# Recognising a strand-and-turn surface on CobU

How can a helical binder cover exposed aromatic and aliphatic side chains while also satisfying the backbone groups and charges around them? That is the problem posed by this site on a truncated, putative cobalamin biosynthesis protein CobU from Lachnoclostridium. Here a 91-residue minibinder and its variants are set against it. All structures and binding outcomes below come from computation, and none has been measured.

Target sequence: MELVIGGRASGKLEYTMKVSGLAIDAVAESVIDETKQILNSLQDTIREWMKEDYSSLSDEEMITKYLGRLHGYIKKNPNCFIICDEVGLGVVPLEAIERSYREVVGRVLCELAKLSKKVHRVYYGIGAIIKDETNCTH

Starting binder: NNSENMTFDEFVVLAGEAITAKYGEDVSPEQIYTGLIEMVEEDPGLAINAGRYVLQRVAESEEYRSAFKKIIANDKRKAIVLKAIAKAGSQ

A model of the two together, with the target as the first chain:
């Protein structure tokens, strides 16, 4: 699996389709679809999941639950691309749910990066490979 | 000079972060070119990688081709961009 990250307007989807050779019909928009090789907007996927879970689960419980769902998707799509906005830049949010959202997304991205063969960071339509190996060790 | 030995991937991160810090998240192609010009003015060792960036975007994007034509027509610092491209093309 390959991970593609960058700012909201960085051109991550266009970049991913170019490097994968996959077309728009391979793209699932924010909702896991096991028939699609590209999962776009993982940050929105997590935000929708947290609407239900935030009031009843801790950050750690949410992270574990969401990684479980993503492992299921990756198992069926071992060469998938997962695209996510980098969250956690700028001013710390005033709302507790927004701080939790940043923590959960950041932690999920960290674990996905460990699983990834490559991590791409995209700036203005150009990607930089910031991790390129078959194992994810510290 | 470490700047001339910088990989293209390292340059993309450096330039992307510097341009975002200066102009914010929704940066126009013209602002990207302006940022690259300024970076090469301050550190000529970045010229080859800056030229590679420009060549790649111009080849891939009509929006970036159109913005490049505007920079060449209107920016007094166009020589910096043209020299960067020439250096990248000679690699």
């Amino acid at each position: 699996m390959e991970l593609v990250i960058g700012g909201r307007a960085s051109g991550k989807l266009e970049y991913t389709m170019k490097v994968s050779g996959l077309a728009i019909d391979a793209v699932a928009e924010s909702v896991i679809d096991e028939t699609k090789q590209i999962l776009n907007s993982l940050q929105d996927t997590i935000r929708e999941w947290m609407k239900e879970d935030y009031s009843s689960l801790s950050d750690e419980e949410m992270i574990t639950k969401y990684l479980g769902r993503l492992h299921g998707y990756i198992k069926k799509n071992p060469n998938c691309f997962i695209i996510c906005d980098e969250v956690g830049l700028g001013v710390v949010p005033l709302e507790a749910i927004e701080r939790s959202y940043r923590e959960v997304v950041g932690r999920v991205l960290c674990e996905l990066a460990k699983l990834s063969k490559k991590v791409h960071r995209v700036y203005y339509g150009i990607g930089a490979i910031i991790k390129d190996e078959t194992n994810c060790t510290h | 000079n470490n700047s001339e030995n910088m990989t293209f991937d390292e340059f993309v991160v450096l330039a992307g972060e510097a341009i975002t810090a200066k102009y914010g998240e929704d940066v126009s192609p013209e602002q990207i070119y302006t940022g690259l010009i300024e970076m090469v003015e301050e550190d000529p060792g970045l010229a080859i990688n800056a030229g590679r960036y420009v060549l790649q975007r111009v080849a891939e994007s009509e929006e970036y081709r159109s913005a490049f034509k505007k920079i060449i027509a209107n920016d007094k610092r166009k020589a910096i961009v043209l020299k960067a491209i020439a250096k990248a093309g000679s690699q």

The target's Y124 and G125 form a turn between strands carrying Y123, I126 and A128, with the charged R8, E14, K18 and R121 nearby. All mutations are in the binder, and each round is compared with the parent sequence, meaning the best design so far.

## Round 1: E60F

E60, on binder helix 3, lies against target K18 and forms a salt bridge with it. Phenylalanine here is predicted to impair binding. No reliable bound arrangement emerges, but losing the charge pair is a plausible cause.

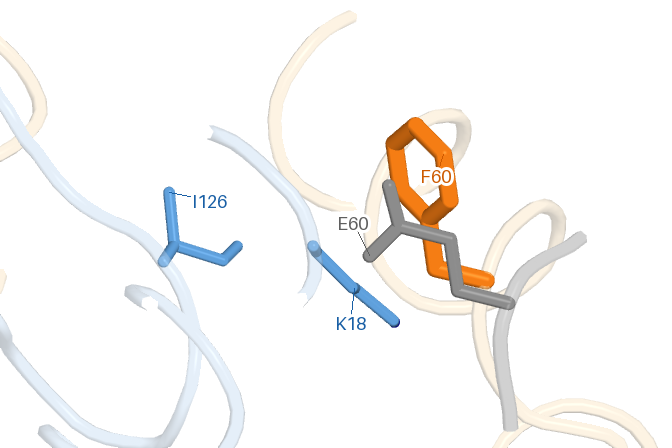
E60F near target K18 and I126, with the old side chain gray, the new one orange and target residues blue. These views use one predicted model apiece and draw its polar contacts as dashes; only those that persist from model to model count as bonds in the text.

## Round 2: V13M/Y64M

V13 on helix 1 rests against target Y123, while Y64 on helix 4 only grazes target Y124. The two methionines are expected to reduce affinity. The modelled complex is too uncertain to interpret, and neither mutation can be blamed alone.

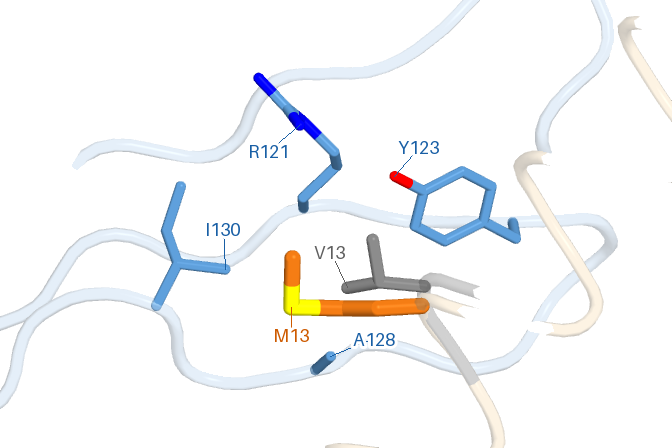
V13M beside target R121, Y123, A128 and I130.

## Round 3: V27A/Y53F

The binder's loop residue V27 contacts target Y124, and Y53 on helix 3 contacts target I126. Together the mutations are predicted to improve binding greatly, and both enter the parent sequence.

Each new residue keeps the same partner, and binder D9 gains contact with target I129. Removing a hydroxyl may lower the cost of burying the ring, and alanine may let the loop settle more easily, but the two contributions cannot be separated.

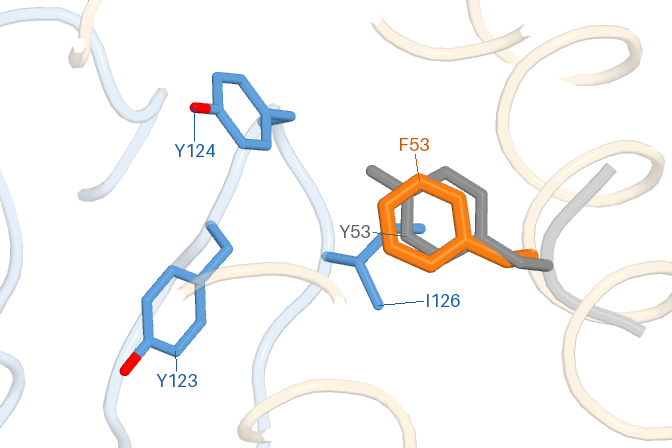
Y53F with target Y123, Y124 and I126.

## Round 4: F53L/Y64W

Binder F53 lies against target I126, while Y64 has only a glancing contact with target Y124. A large reduction in affinity is expected, so the parent sequence stands.

Both new side chains reach target I126, and new hydrogen bonds form to the target backbone. However, binder V12 loses target Y123 and binder Q56 loses target I126, suggesting that the rearranged packing fits less well.

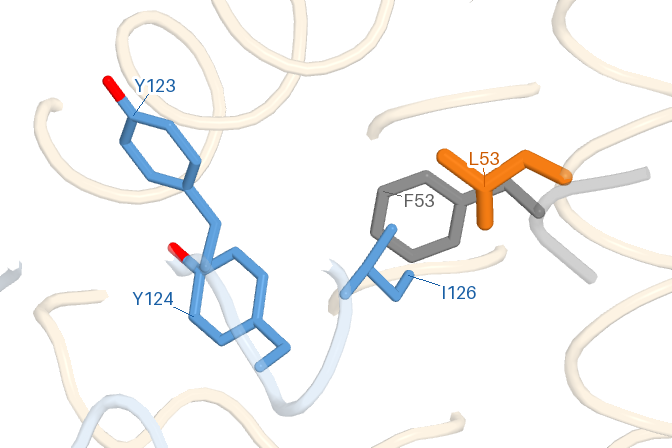
F53L with target Y123, Y124 and I126.

## Round 5: I32V

I32 on helix 2 touches target Y124. Shortening it to valine is expected to enhance affinity, and the mutation is carried forward.

Valine keeps that contact, while binder E25 gains a hydrogen bond to the backbone of target R8 and binder E60 gains packing against target K18. The smaller branched side chain may let neighbouring parts of the binder seat better.

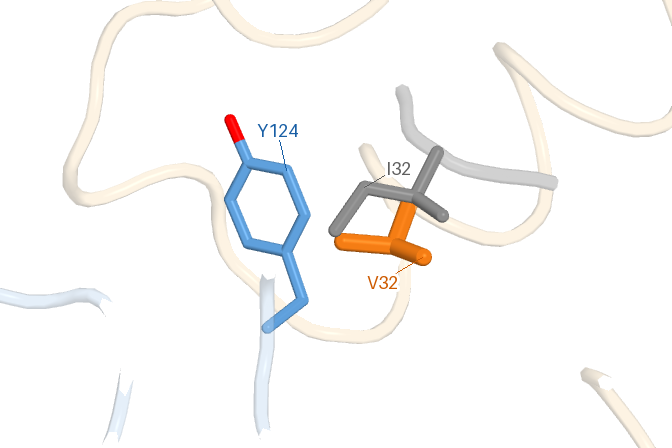
I32V beside target Y124.

## Round 6: G16L

G16 on helix 1 makes only marginal contact with target Y123 and Y124. Leucine is predicted to impair binding severely. The binder can no longer be placed with confidence; probably a bulky side chain has no room so near the two tyrosines.

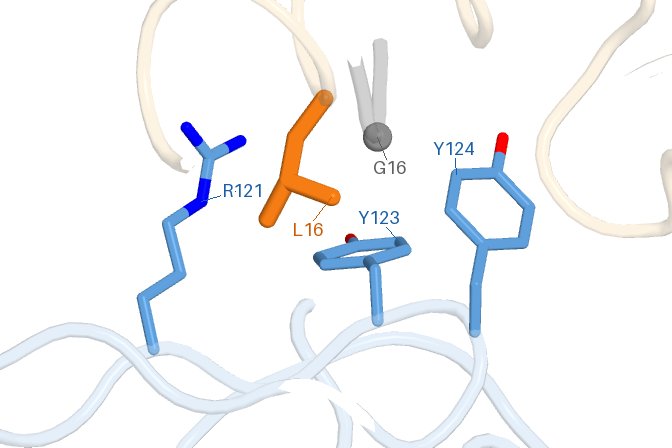
G16L near target R121, Y123 and Y124.

## Round 7: F53L

Binder F53, which sits against target I126, now changes alone. The mutation is expected to reduce affinity sharply.

Leucine still touches that isoleucine, but binder F8 no longer does, and a new hydrogen bond from binder D9 to the backbone of target I129 does not compensate. Hydrophobicity alone seems insufficient, perhaps because a flat ring fills this space better.

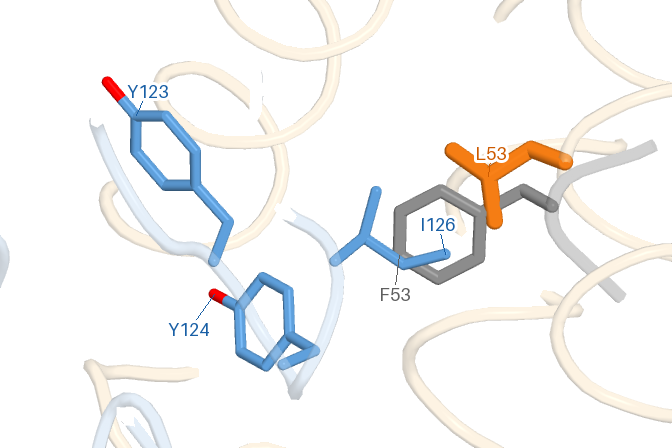
F53L beside target Y123, Y124 and I126.

## Round 8: R52K/Q56D

On helix 3, R52 has no consistent target partner and Q56 touches target I126. Predicted binding is essentially unchanged, and the pair is not retained.

K52 also lacks a steady contact. D56 keeps the packing and adds a salt bridge to target K18, whose benefit may be offset by the cost of stripping water from the charges.

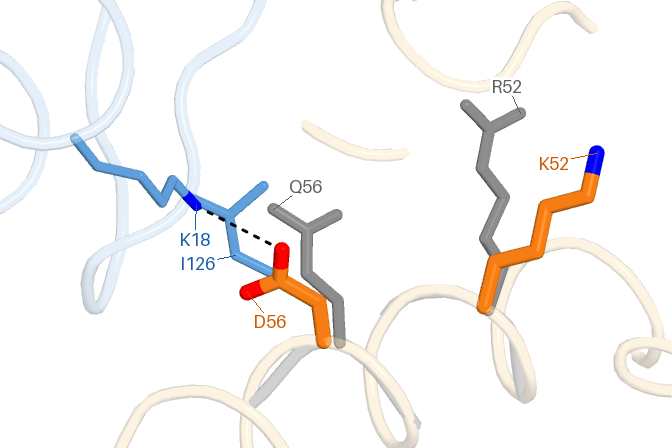
Q56D and R52K with target K18 and I126.

## Round 9: D26V/A27Q

In the parent sequence, loop residue D26 just brushes target A9, and A27 rests on target Y124. This pair is predicted to impair binding substantially.

V26 scarcely reaches target R8. Q27 keeps its packing and hydrogen-bonds to target Y124, which also gains contacts with binder G16 and F53. Yet binder G24 and E25 lose their hydrogen bonds to the target, and V13 loses its packing, suggesting a costly shift of the loop.

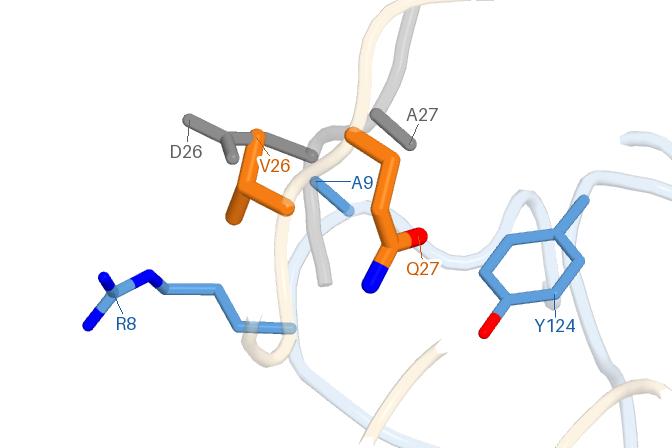
A27Q and D26V near target R8, A9 and Y124.

## Round 10: E17I

E17 on helix 1 forms a salt bridge with target R121 and both touches and hydrogen-bonds to target Y123. Isoleucine is expected to reduce affinity. It barely reaches the tyrosine and can supply neither polar interaction, which probably explains the loss.

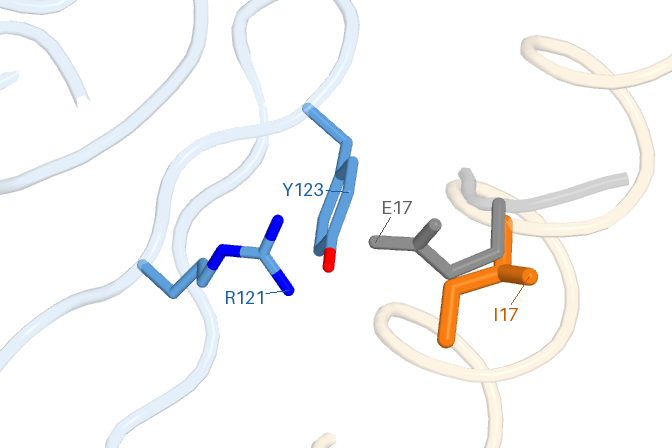
E17I beside target R121 and Y123.

## Round 11: E25W/F53W

Binder E25 hydrogen-bonds to the backbone of target R8, and F53 contacts target I126. The two tryptophans are expected to leave affinity about the same and are not kept.

W25 exchanges the hydrogen bond for packing against target G6, G7 and Y123. W53 spans target Y124 and I126, while binder V13 loses its contact. Gains and losses may cancel.

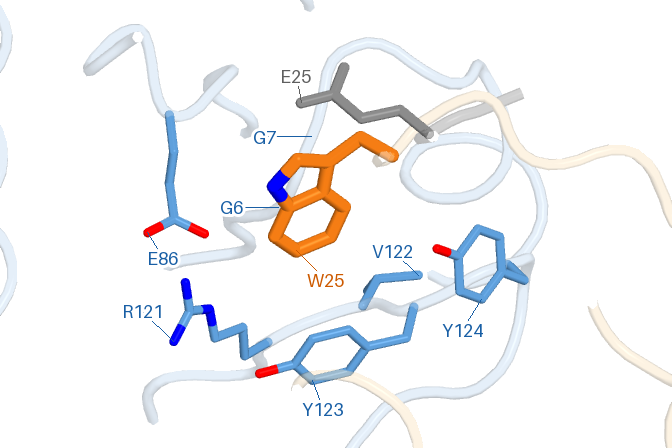
E25W among target residues including G6, G7, Y123 and Y124.

## Round 12: V12I

V12 on helix 1 lies across target I126 and A128. Little change in binding is predicted, so valine stays.

Isoleucine adds contact with target G127, and binder D9 hydrogen-bonds to the backbone of target I129, but binder F8 loses target I126. The extra carbon seems merely to redistribute contacts.

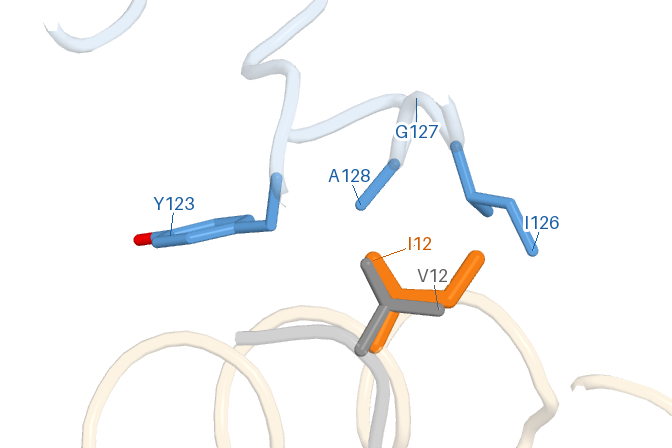
V12I with target Y123, I126, G127 and A128.

## Round 13: E60I

Binder E60 offers target K18 both packing and an opposite charge. The mutation is predicted to impair binding. Isoleucine preserves the packing without the salt bridge, pointing to charge as the useful feature, although binder V13 also loses its contact.

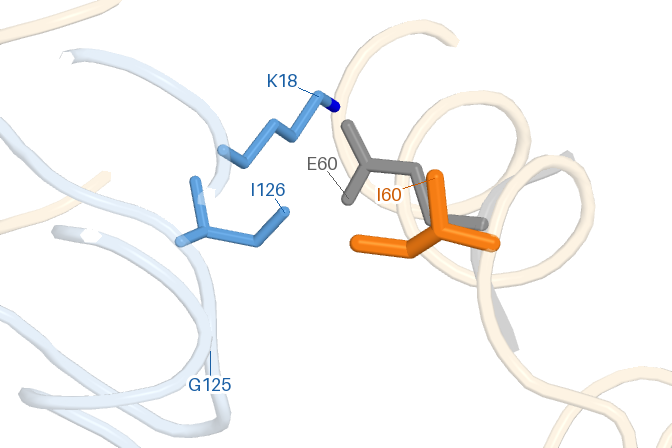
E60I near target K18, G125 and I126.

## Round 14: F53Y/R57S

Both helix 3 residues touch target I126. R57 also pairs with target E14, lies against target G125 and hydrogen-bonds to the backbone of target Y124. The double mutation is expected to reduce affinity greatly.

Y53 retains its packing and adds a hydrogen bond to the backbone of target Y123, but S57 only skims target I126. Losing the arginine's network is a likely cause, though the restored hydroxyl may contribute.

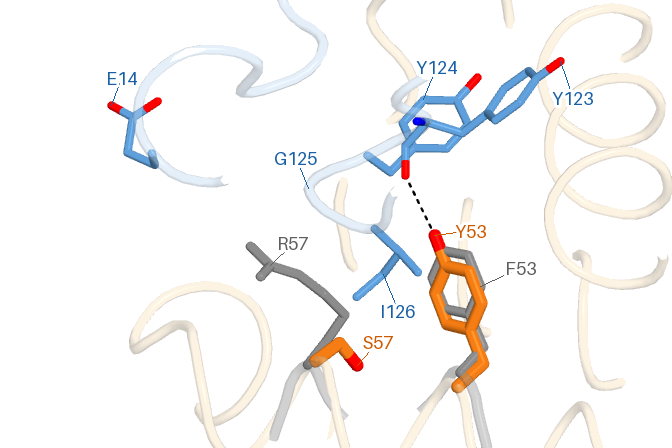
R57S and F53Y with target E14, Y123, Y124, G125 and I126.

## Round 15: E25I/E60S

These binder glutamates engage the backbone of target R8 and the side chain of target K18, respectively. Replacing both is predicted to impair binding.

I25 rests on target G7, and S60 has only a faint contact with target E14. The missing salt bridge fits the other results at position 60, but the lost hydrogen bond could also matter.

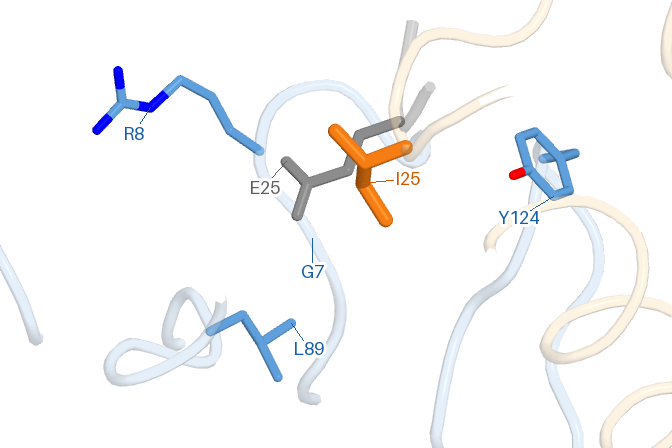
E25I near target G7, R8, L89 and Y124.

## Round 16: V13G

Binder V13 leans on target Y123. With glycine, a steep reduction in affinity is expected.

That contact nearly vanishes, and binder E25 loses its hydrogen bond to the target. Since round 11 loses the valine's contact without a net penalty, glycine's tendency to destabilise helices may be the larger factor.

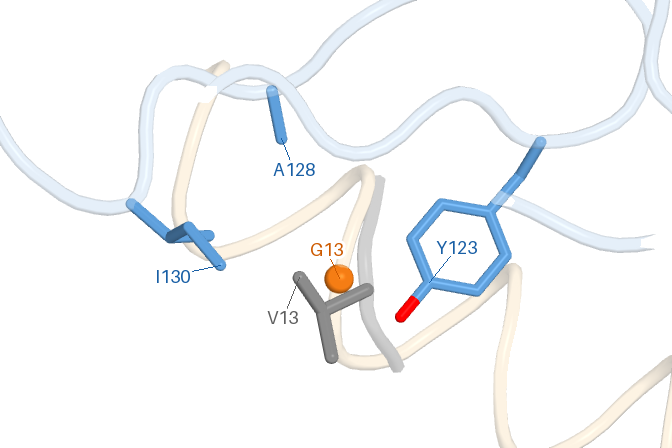
V13G beside target Y123, A128 and I130.

## Round 17: E25D

From the binder loop, E25 hydrogen-bonds to the backbone of target R8. Aspartate is predicted to leave binding much as it is and is not adopted. The shorter acid apparently serves the same role, keeping the bond and touching target G7, although binder V13 loses its packing.

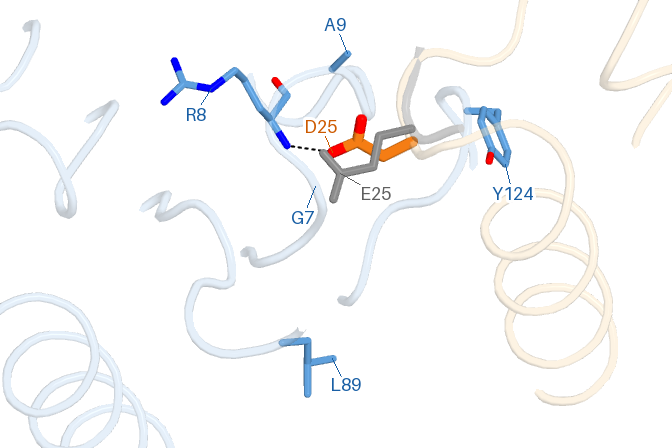
E25D with target G7, R8, A9, L89 and Y124.

## The resulting design

The best design is the parent sequence established in round 5. Its mutations, V27A/I32V/Y53F, are together expected to enhance affinity greatly over the start.

Final binder: NNSENMTFDEFVVLAGEAITAKYGEDASPEQVYTGLIEMVEEDPGLAINAGRFVLQRVAESEEYRSAFKKIIANDKRKAIVLKAIAKAGSQ

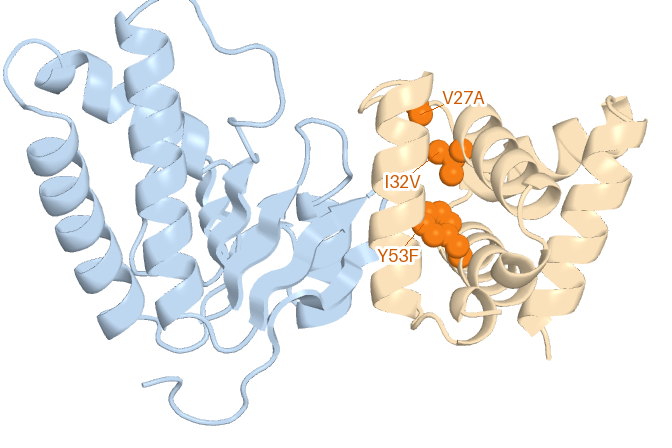
The final complex, with the target pale blue, the binder pale orange and side chains that differ from the start as orange spheres.

## What this target wants from a binder

The predictions favor close nonpolar packing around target Y124 and I126. The tyrosine is met by binder I19 and the compact A27 and V32, with hydrogen bonds from binder T20 and G24. The isoleucine is covered by binder F8, V12 and F53. An aromatic ring is preferred to leucine at position 53, although phenylalanine's advantage over tyrosine is never isolated.

Around this core, they favor complementary charges: binder E17 for target R121, binder E60 for target K18 and, on less direct evidence, binder R57 for target E14 and the turn's backbone. Either acid suits binder position 25.

They disfavor removing those charge pairs, adding bulk at binder position 16, placing glycine at 13, or combining valine at 26 with glutamine at 27. Extra contacts bring no predicted benefit here when they displace existing ones.